# Editing a nanobody against a bacterial DUF1801 protein

The starting design is a nanobody that sits against a bacterial DUF1801 domain-containing protein, using all three CDR loops and part of its framework.

Target: MMPNAFASIDEYLAAVADPRQRATLEKLRRTIKSTVPHAEECFSYGMPAFRVGKPLVAFAAARRHCALYPMSGRIIAELADELSKFDTSKGTIRFQPERPPSAALLRRIIRARLAEIESATSKKSAKGKSVKKKCAKAKTANGKSVKKKTAKNK

Starting design: QVQLVESGGGLVQAGGSLRLSCAASGFTGTVWRMEWYRQAPGKEREGVAAIDLGGHGTRYADSVKGRFTISRDNAKNTVYLQMNSLKPEDTAVYYCNVIIEDRDGFLQDYWGQGTQVTVSA

In silico complex, binder last:
């Protein structure tokens, strides 16, 4: 995991020029935190993210939309009916800041990803296999350390 | 196959300037972000500058703010780092990192092999 050029998600959001994107992403951040209070804020692929050992979700302000990355190849397909109004790919949910996923839908996405992480952890413990996901720790203004290395967890 | 080619490193006297470049090729999808990192001997690798194609432009580490400028060539997938008023403390191997959203919407990153910058007193 590589150290991020931003010290914190606060710094990232402060840099988002469009105030509607900034406000919407701050609300999204708060919803994720309230849904999984033990999740750690970090950066994944240079974007604000949360992790629970492994990457939980990432999100970003794009030029013409906001994006949510569930960090999973399965969740968007599994929730296709609920996501039918959104512009999606297999790995990305795109939305305008005025029409974000509802808090309830966001919580469903987050809980689905958390269940994936917990299921993979149980299988690893039982079999001793490693599962690799990338998430760089964010260094906050309060002095939390930033740790990095591309593509490898031990 | 994605390739990143870094160039522009070298030896320079304190107070001098260098311009690094990083050219990305051989990929499909959308470049989301390009970053410069550096690693000095005996130290951890640190972020130096980033250029984001989202809503917020560029960012710099405090130690280089006002001296370094990151920029992108719109016609090419190339990022530059203009380094002015160089100090011995800027001596490091400089690495380019490129973040791409592939056609399926998954994020991937790629690293260059690094280019040496040495600033003599």
């Amino acid at each position: 995991m590589m150290p991020n050029a931003f010290a914190s998600i606060d710094e990232y959001l402060a840099a988002v020029a469009d105030p509607r994107q900034r406000a919407t992403l701050e609300k999204l951040r708060r919803t994720i935190k309230s849904t999984v209070p033990h999740a750690e804020e970090c950066f994944s692929y240079g974007m604000p993210a949360f992790r629970v050992g492994k990457p939980l979700v990432a999100f970003a302000a794009a030029r013409r939309h906001c994006a949510l990355y569930p960090m999973s190849g399965r969740i968007i397909a599994e929730l296709a009916d609920e996501l039918s109004k959104f512009d999606t790919s297999k790995g990305t949910i795109r939305f305008q800041p005025e029409r974000p996923p509802s808090a309830a839908l966001l919580r469903r996405i987050i809980r689905a990803r958390l269940a994936e992480i917990e299921s993979a952890t149980s299988k690893k413990s039982a079999k001793g296999k490693s599962v690799k996901k990338k998430c760089a720790k964010a260094k906050t203004a309060n002095g939390k350390s930033v740790k990095k290395k591309t593509a490898k967890n031990k | 196959q994605v390739q990143l080619v870094e160039s522009g490193g070298g030896l320079v006297q304190a107070g001098g300037s260098l311009r690094l470049s990083c050219a990305a090729s051989g990929f499909t999808g959308t470049v989301w972000r390009m970053e410069w990192y550096r690693q000095a001997p005996g130290k951890e690798r640190e972020g130096v500058a980033a250029i984001d194609l989202g809503g917020h432009g560029t960012r710099y580490a405090d130690s280089v703010k006002g001296r370094f400028t990151i920029s992108r060539d719109n016609a090419k997938n190339t990022v530059y780092l203009q380094m002015n008023s160089l100090k011995p403390e800027d001596t490091a191997v400089y690495y380019c990192n490129v973040i791409i959203e592939d056609r399926d919407g998954f994020l991937q990153d790629y690293w260059g092999q690094g280019t040496q910058v040495t600033v003599s007193a």

Numbering is sequential along each chain, not by an antibody scheme. All structures and binding changes here are computed predictions, not observations.

In CDR1, binder Trp32 lies against target Met47 and Ala60 to Ala62 and hydrogen-bonds to target Tyr69. CDR2 meets target Phe6 and the helix carrying Tyr12 and Ala15, while framework Tyr37 touches the target's N-terminus. CDR3 runs along target Tyr45, Tyr69 and Lys90 to Arg94. Each candidate is made from, and compared with, the best design so far, called the working design.

## Leu53→Gln, Ile99→Tyr, Asp104→Glu, Phe106→Pro

Problem: What follows from a glutamine in CDR2 and three CDR3 edits, one a proline?

Solution: Predicted binding is much weaker, and the starting design stays. Binder Asp104 loses its backbone hydrogen bonding to target Lys90 and Gly91, and Pro106 keeps none of phenylalanine's contacts with target Gly73, Lys90 and Gly91. Binder Tyr99 still meets target Tyr45 and Gln53 reaches target Ala62, but the nanobody shifts. The detached CDR3 tip is a plausible cause, though no edit is isolated.

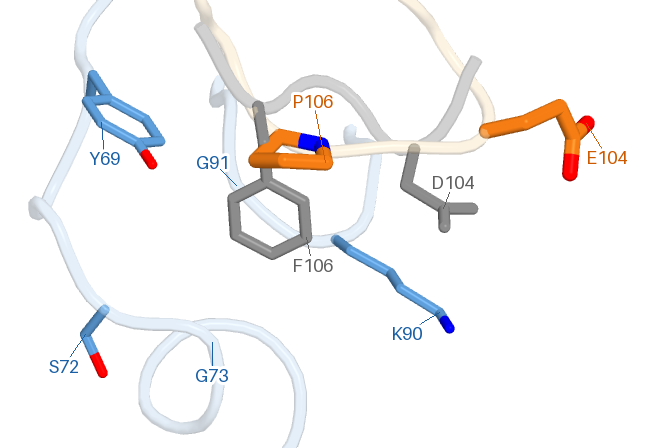
Phe106→Pro and Asp104→Glu near target Tyr69, Gly73, Lys90 and Gly91, with old side chains gray, new ones orange and target residues blue. Here and below, any dashes link polar atoms that lie close in one sampled model; the text counts only contacts that most of the models share.

## Gly47→Asp, Asp52→Asn, Leu53→Ile, Asp104→Asn

Problem: How does a framework aspartate fare alongside three modest swaps in CDR2 and CDR3?

Solution: The candidate scores far below the working design and is dropped. Binder residues 47, 52 and 53 only graze the target beforehand, while Asp104 bonds through its backbone. No reliable placement emerges afterward, so contacts cannot identify the cause.

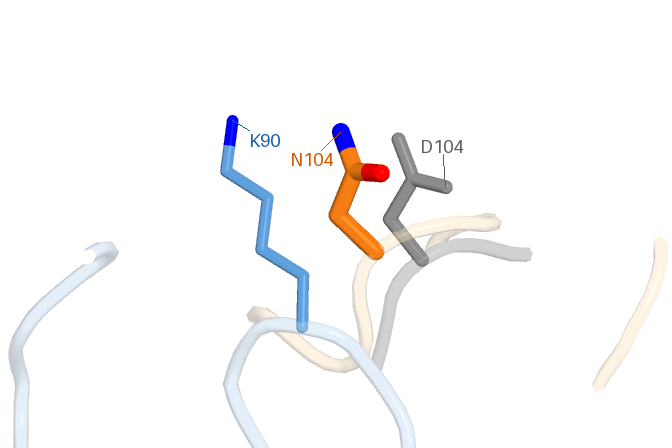
Asp104→Asn beside target Lys90.

## Gly54→Tyr, Asp104→Ile, Phe106→Val, Leu107→Val

Problem: What if CDR2 gains a ring and CDR3 three β-branched residues?

Solution: The set is predicted to be strongly deleterious and is discarded. Binder Leu107 normally nestles against target Tyr45, Met47 and Tyr69. Valines at 106 and 107 may fall short of their partners, but the candidate's position is too uncertain to tell.

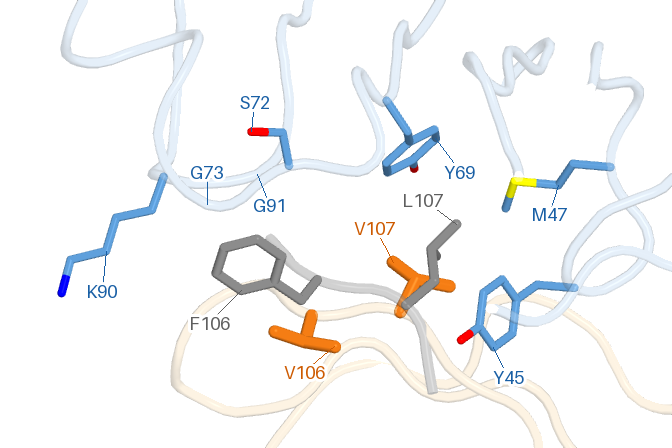
Leu107→Val and Phe106→Val, overlaid on the working design's pose, near target Tyr45, Met47, Tyr69 and Gly91.

## Asp104→Leu, Asp109→Ser

Problem: What happens when CDR3 gives up two negative charges?

Solution: Predicted binding is weaker, so neither edit is kept. Binder Leu104 retains the backbone bonding but no longer rests against target Lys90. Ser109 touches target Tyr45 and Ala138 but lacks aspartate's salt bridge to target Lys134. The nanobody also moves, parting its His56 from target Ala15. Any of these losses could contribute.

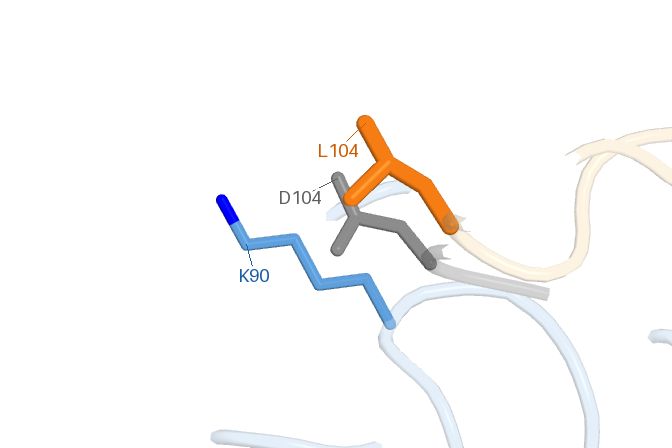
Asp104→Leu next to target Lys90.

## Glu101→Arg

Problem: What does reversing this CDR3 charge do?

Solution: This lone edit is predicted to be strongly deleterious, and glutamate stays. Binder Glu101 hydrogen-bonds to target Tyr69 and forms a salt bridge with target Arg94. Arginine would put positive charge beside positive charge, which probably explains why no dependable complex is found.

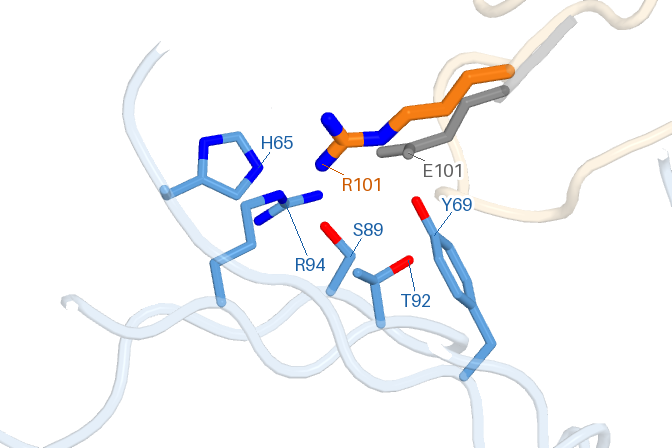
Glu101→Arg, overlaid on the working design's pose, near target Tyr69, Thr92 and Arg94.

## Phe106→Gly

Problem: How does CDR3 respond to losing this side chain?

Solution: The candidate scores far below the working design and is set aside. The binder's ring lies against target Gly73, Lys90 and Gly91, where glycines leave backbone accessible to a flat group. Removing it likely costs that contact and loosens the loop; no convincing placement remains.

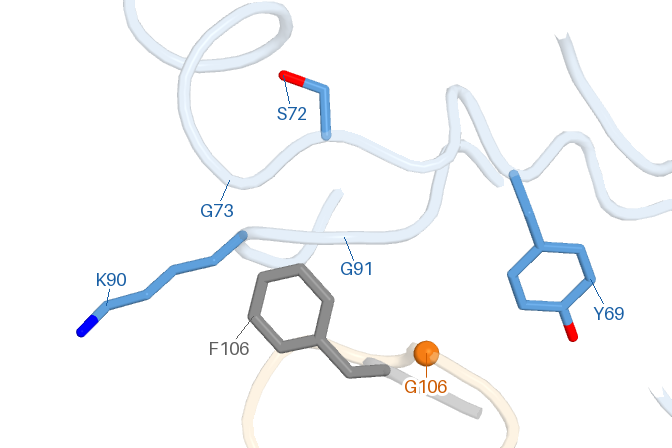
Phe106→Gly, overlaid on the working design's pose, near target Gly73, Lys90 and Gly91.

## Gly105→Val, Phe106→Tyr

Problem: What if two CDR3 neighbors both grow?

Solution: Predicted binding is much weaker, and the pair is dropped. Binder Gly105 makes a backbone hydrogen bond to target Thr92. Valine's branching could restrict the loop, and tyrosine adds a hydroxyl to accommodate, but without a trustworthy pose these remain guesses.

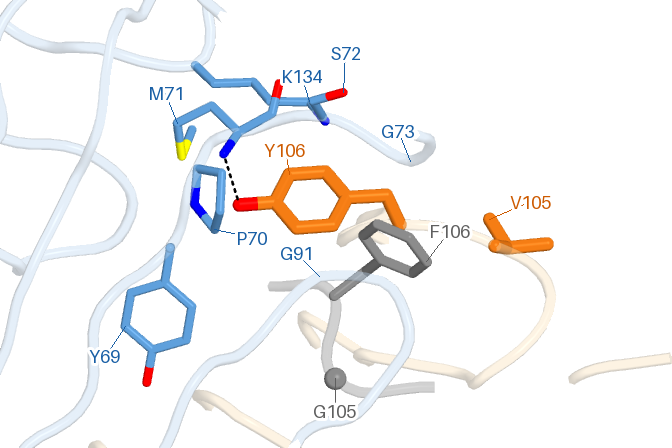
Phe106→Tyr and Gly105→Val near target Tyr69, Ser72, Gly73 and Gly91.

## Glu46→Val, Glu101→Gln, Phe106→Gln, Gln108→Tyr

Problem: How do two new CDR3 glutamines fare with a nearby tyrosine and a framework valine?

Solution: Together they score far below the working design, which stands. Binder residues 46 and 108 only brush the target beforehand. Gln101 gives up the charge that pairs with target Arg94, and Gln106 gives up the ring. Both are suspects, but the complex cannot be modelled reliably.

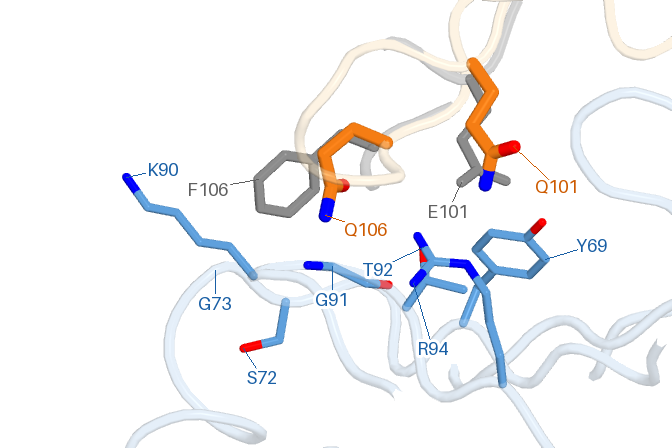
Phe106→Gln and Glu101→Gln, overlaid on the working design's pose, near target Tyr69, Gly91 and Arg94.

## Ala50→Glu, Leu53→Ser, Leu107→Val, Asp109→Val

Problem: What if CDR2 becomes more polar while CDR3 takes two valines?

Solution: The combination is predicted to be strongly deleterious and is not kept. It shortens binder Leu107, removes the charge facing target Lys134 and adds one near target Ala5. With no credible placement, their effects cannot be separated.

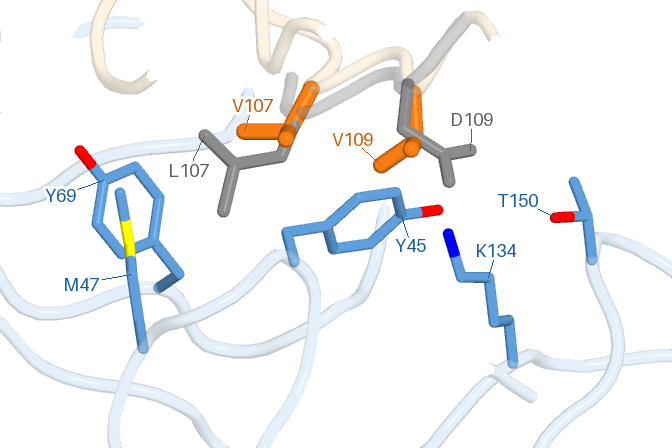
Leu107→Val and Asp109→Val, overlaid on the working design's pose, near target Tyr45, Met47, Tyr69 and Lys134.

## Phe106→Leu

Problem: How does an aliphatic side chain compare with the aromatic one here in CDR3?

Solution: Leucine scores far below phenylalanine, which stays. The contacts with target Gly73, Lys90 and Gly91 give way to an uncertain pose. Since leucine is also hydrophobic, the ring's size or flatness seems to matter.

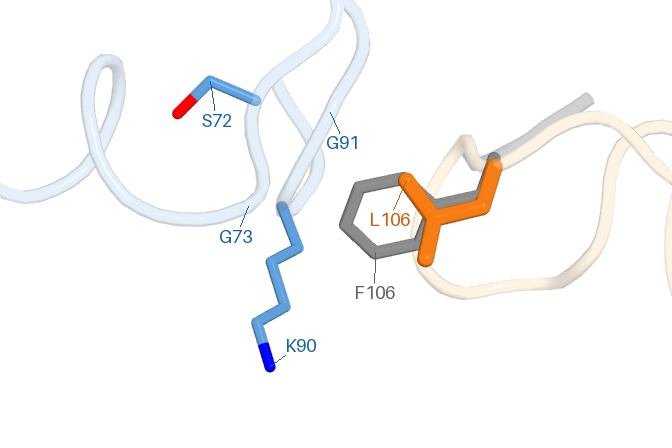
Phe106→Leu near target Ser72, Gly73, Lys90 and Gly91.

## Asp104→Asn, Phe106→Tyr

Problem: What do two conservative CDR3 edits do together?

Solution: Predicted binding is much weaker, and both are discarded. Both binder positions ordinarily meet target Lys90 and Gly91, so losing a charge and adding a hydroxyl may disturb the same patch. No well-defined complex is available to check this.

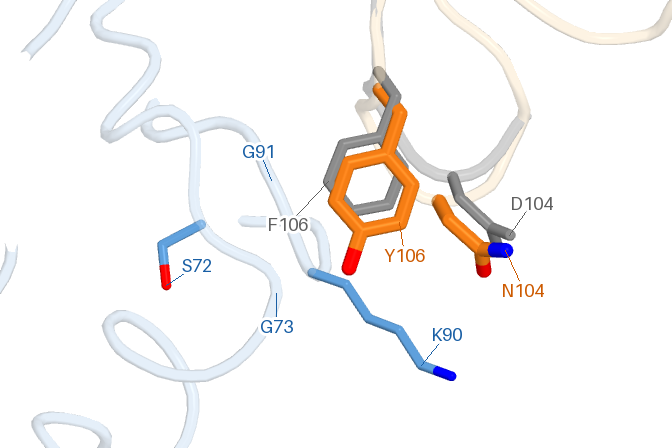
Phe106→Tyr and Asp104→Asn near target Gly73, Lys90 and Gly91.

## Phe106→Tyr

Problem: What does this CDR3 hydroxyl do alone?

Solution: It is predicted to be deleterious, so phenylalanine remains. Binder Tyr106 keeps the contacts with target Gly73, Lys90 and Gly91, while binder Tyr37 slips off target Pro3; this hardly explains the decline. The penalty is milder than with glycine or leucine, supporting a preference for a ring. It also suggests that Val105 and Asn104 each added harm when paired with tyrosine.

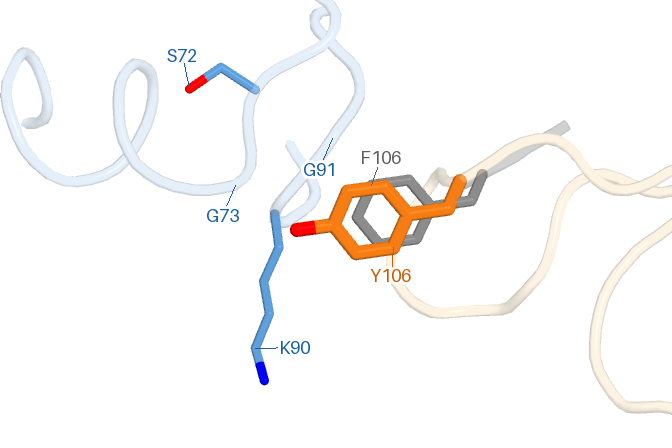
Phe106→Tyr beside target Ser72, Gly73, Lys90 and Gly91.

## Ala50→Val, Gly54→Val, Asn97→Arg, Ile99→Leu

Problem: What comes of two CDR2 valines, with arginine and leucine in CDR3?

Solution: Predicted binding is stronger, and this becomes the working design. Where binder Gly54 only skims the surface, valine settles among target Phe6, Tyr12, Ala15, Val16 and Ala61. Binder Val50 meets target Met2 and Ala5, Arg97 makes only slight contact, and Leu99 stays against target Tyr45.

The nanobody repositions, bringing its Asp52 onto target Phe6 while its Tyr37, His56 and Arg59 give up contacts. Added hydrophobic burial is a likely benefit, but the four edits share the credit.

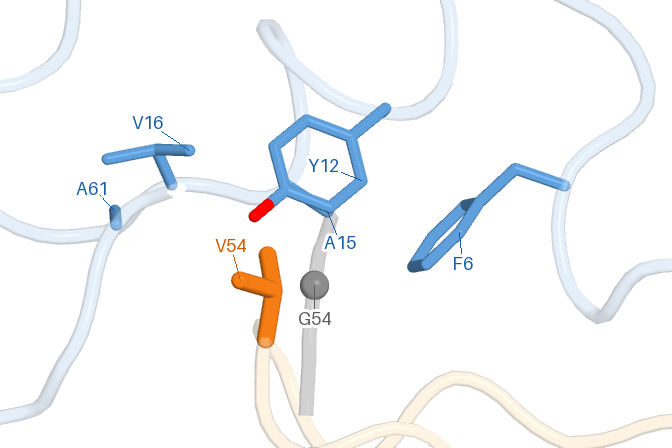
Gly54→Val, with the earlier binder overlaid on the candidate's pose, near target Phe6, Tyr12, Ala15, Val16 and Ala61.

## Val54→Ser

Problem: How does a small polar residue fare at this CDR2 position?

Solution: Serine scores below valine, which is retained. It keeps no steady contact with the hydrophobic patch around target Phe6, Tyr12 and Val16, although binder Leu99 gains target Met47. This isolated edit suggests that valine's nonpolar bulk contributes.

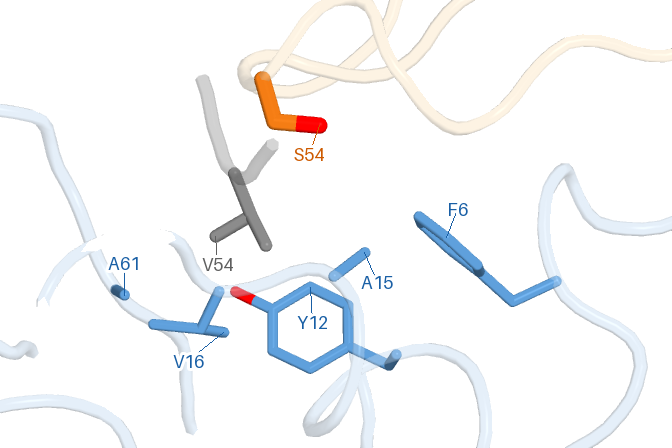
Val54→Ser near target Phe6, Tyr12, Ala15, Val16 and Ala61.

## Leu53→Pro, Val54→Ser

Problem: What if that serine comes with a neighboring proline?

Solution: The pair is predicted to be strongly deleterious and is dropped. Binder Leu53 only lightly touches target Ala61 and Ala62, yet the loss exceeds that from serine alone and the placement becomes unreliable. Proline may distort the CDR2 backbone.

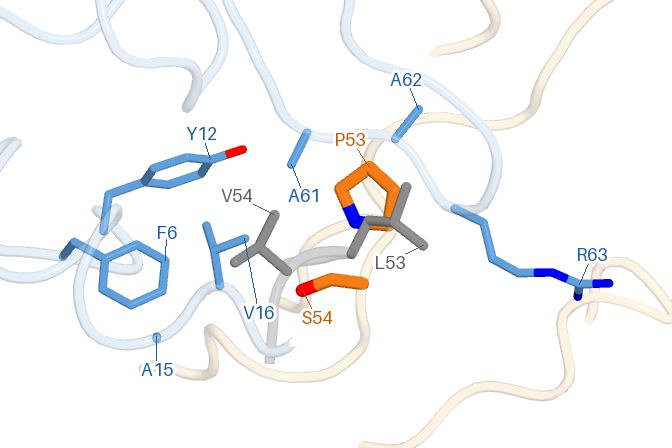
Val54→Ser and Leu53→Pro near target Phe6, Tyr12, Val16, Ala61 and Ala62.

## Gly105→Lys

Problem: What does a long, charged side chain do at the CDR3 tip?

Solution: The edit is predicted to be beneficial and joins the working design. Binder Lys105 has no steady target contact, and glycine's backbone bond to target Thr92 disappears. Binder Asp104 also releases target Lys90. Meanwhile, binder Phe106 gains target Tyr45 and Tyr69, and binder Asn74 reaches target Arg63. The benefit may therefore come indirectly, from a rearranged loop.

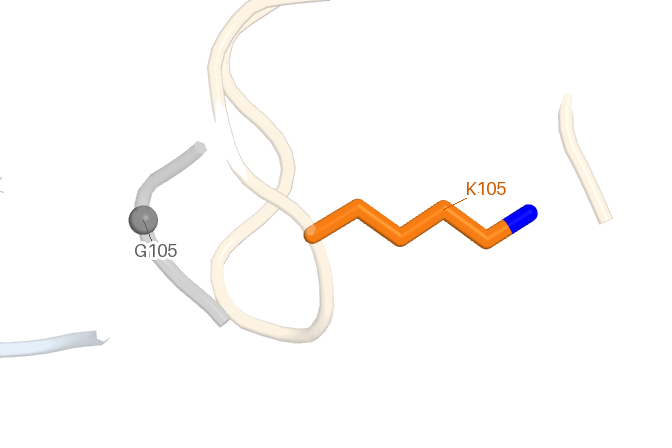
Gly105→Lys, with the earlier binder overlaid on the candidate's pose and no target residue close enough to draw.

## Thr28→Asp, Glu101→Asp

Problem: What if CDR1 gains an acid while one in CDR3 is shortened?

Solution: The candidate scores above the working design and replaces it. Binder Asp101 keeps the bonds to target Tyr69 and Arg94 and adds a hydrogen bond to target Thr92, though binder Phe106 leaves target Tyr45. Binder residue 28 has no steady contact before or after. The shorter acid is the likelier contributor, but it is not tested alone.

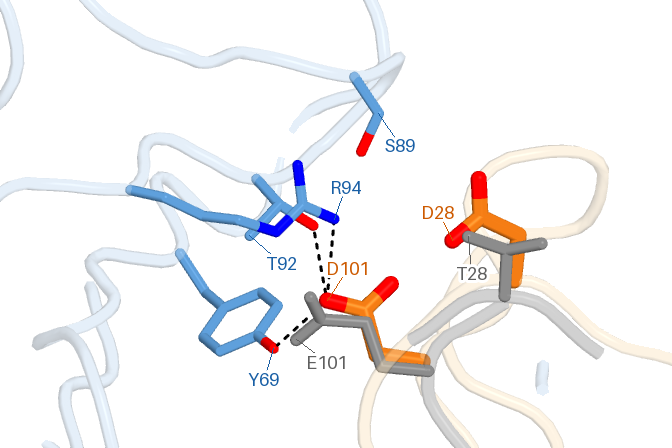
Glu101→Asp and Thr28→Asp, with target Tyr69, Ser89, Thr92 and Arg94 drawn.

## Asp52→Met, Arg103→Glu

Problem: What follows from a CDR2 methionine and a CDR3 charge reversal?

Solution: Predicted binding is weaker, and neither edit is carried forward. Binder Met52 keeps target Phe6 and adds target Gly46. Binder Arg103, despite lying near positive target Arg94, forms a salt bridge with target Asp87; glutamate loses it and only grazes target Ser89 and Arg94. That loss may outweigh any relief of repulsion, though methionine's role is unresolved.

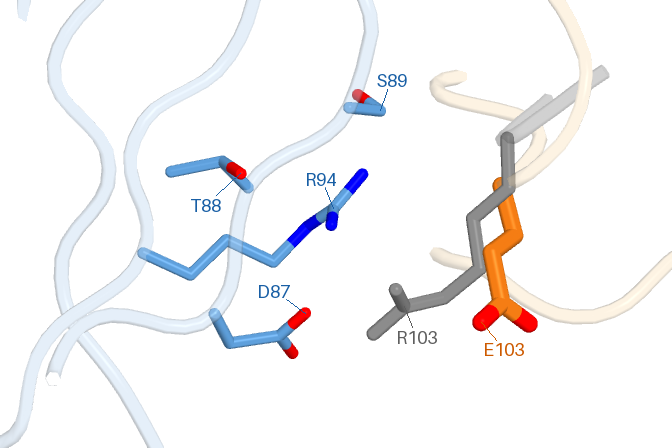
Arg103→Glu near target Asp87, Thr88, Ser89 and Arg94.

## What the predictions favor

The best design carries Thr28→Asp, Ala50→Val, Gly54→Val, Asn97→Arg, Ile99→Leu, Glu101→Asp and Gly105→Lys. It scores far above the start, with a confidently modelled interface.

Final design: QVQLVESGGGLVQAGGSLRLSCAASGFDGTVWRMEWYRQAPGKEREGVAVIDLVGHGTRYADSVKGRFTISRDNAKNTVYLQMNSLKPEDTAVYYCRVLIDDRDKFLQDYWGQGTQVTVSA

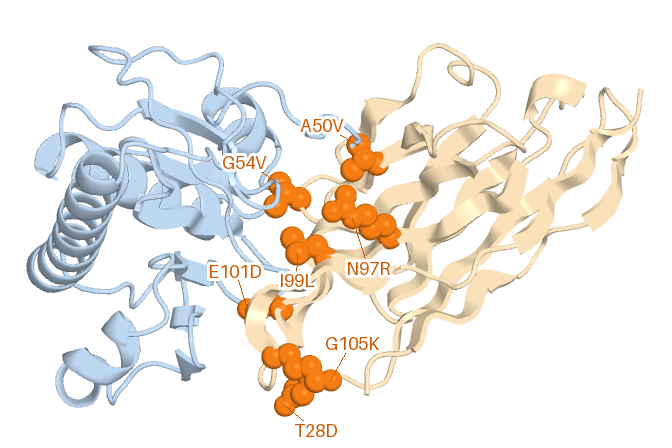
The final complex, with the target pale blue, the binder pale orange and side chains that differ from the start as orange spheres.

The predictions favor a compact hydrophobic residue at binder position 54, against target Phe6, Tyr12 and Val16. They favor an acid at binder 101, facing target Tyr69, Thr92 and Arg94, and phenylalanine at binder 106, finally resting against target Tyr69 and Gly91. Lysine is preferred over glycine at binder 105, apparently indirectly.

Other contacts are supported less directly, as none is tested alone. Binder Trp32 and Leu107 cover target Met47 and Tyr69, binder Leu99 meets target Tyr45, and binder Arg103 pairs with target Asp87. Binder Tyr37, Val50, Arg59 and Arg97 line the target's N-terminus.

The predictions argue against arginine at binder 101, against removing or hydroxylating the ring at 106, and against serine at 54, especially beside proline at 53. Overall, this target appears to want nonpolar side chains on its hydrophobic patches and complementary charges at Asp87 and Arg94.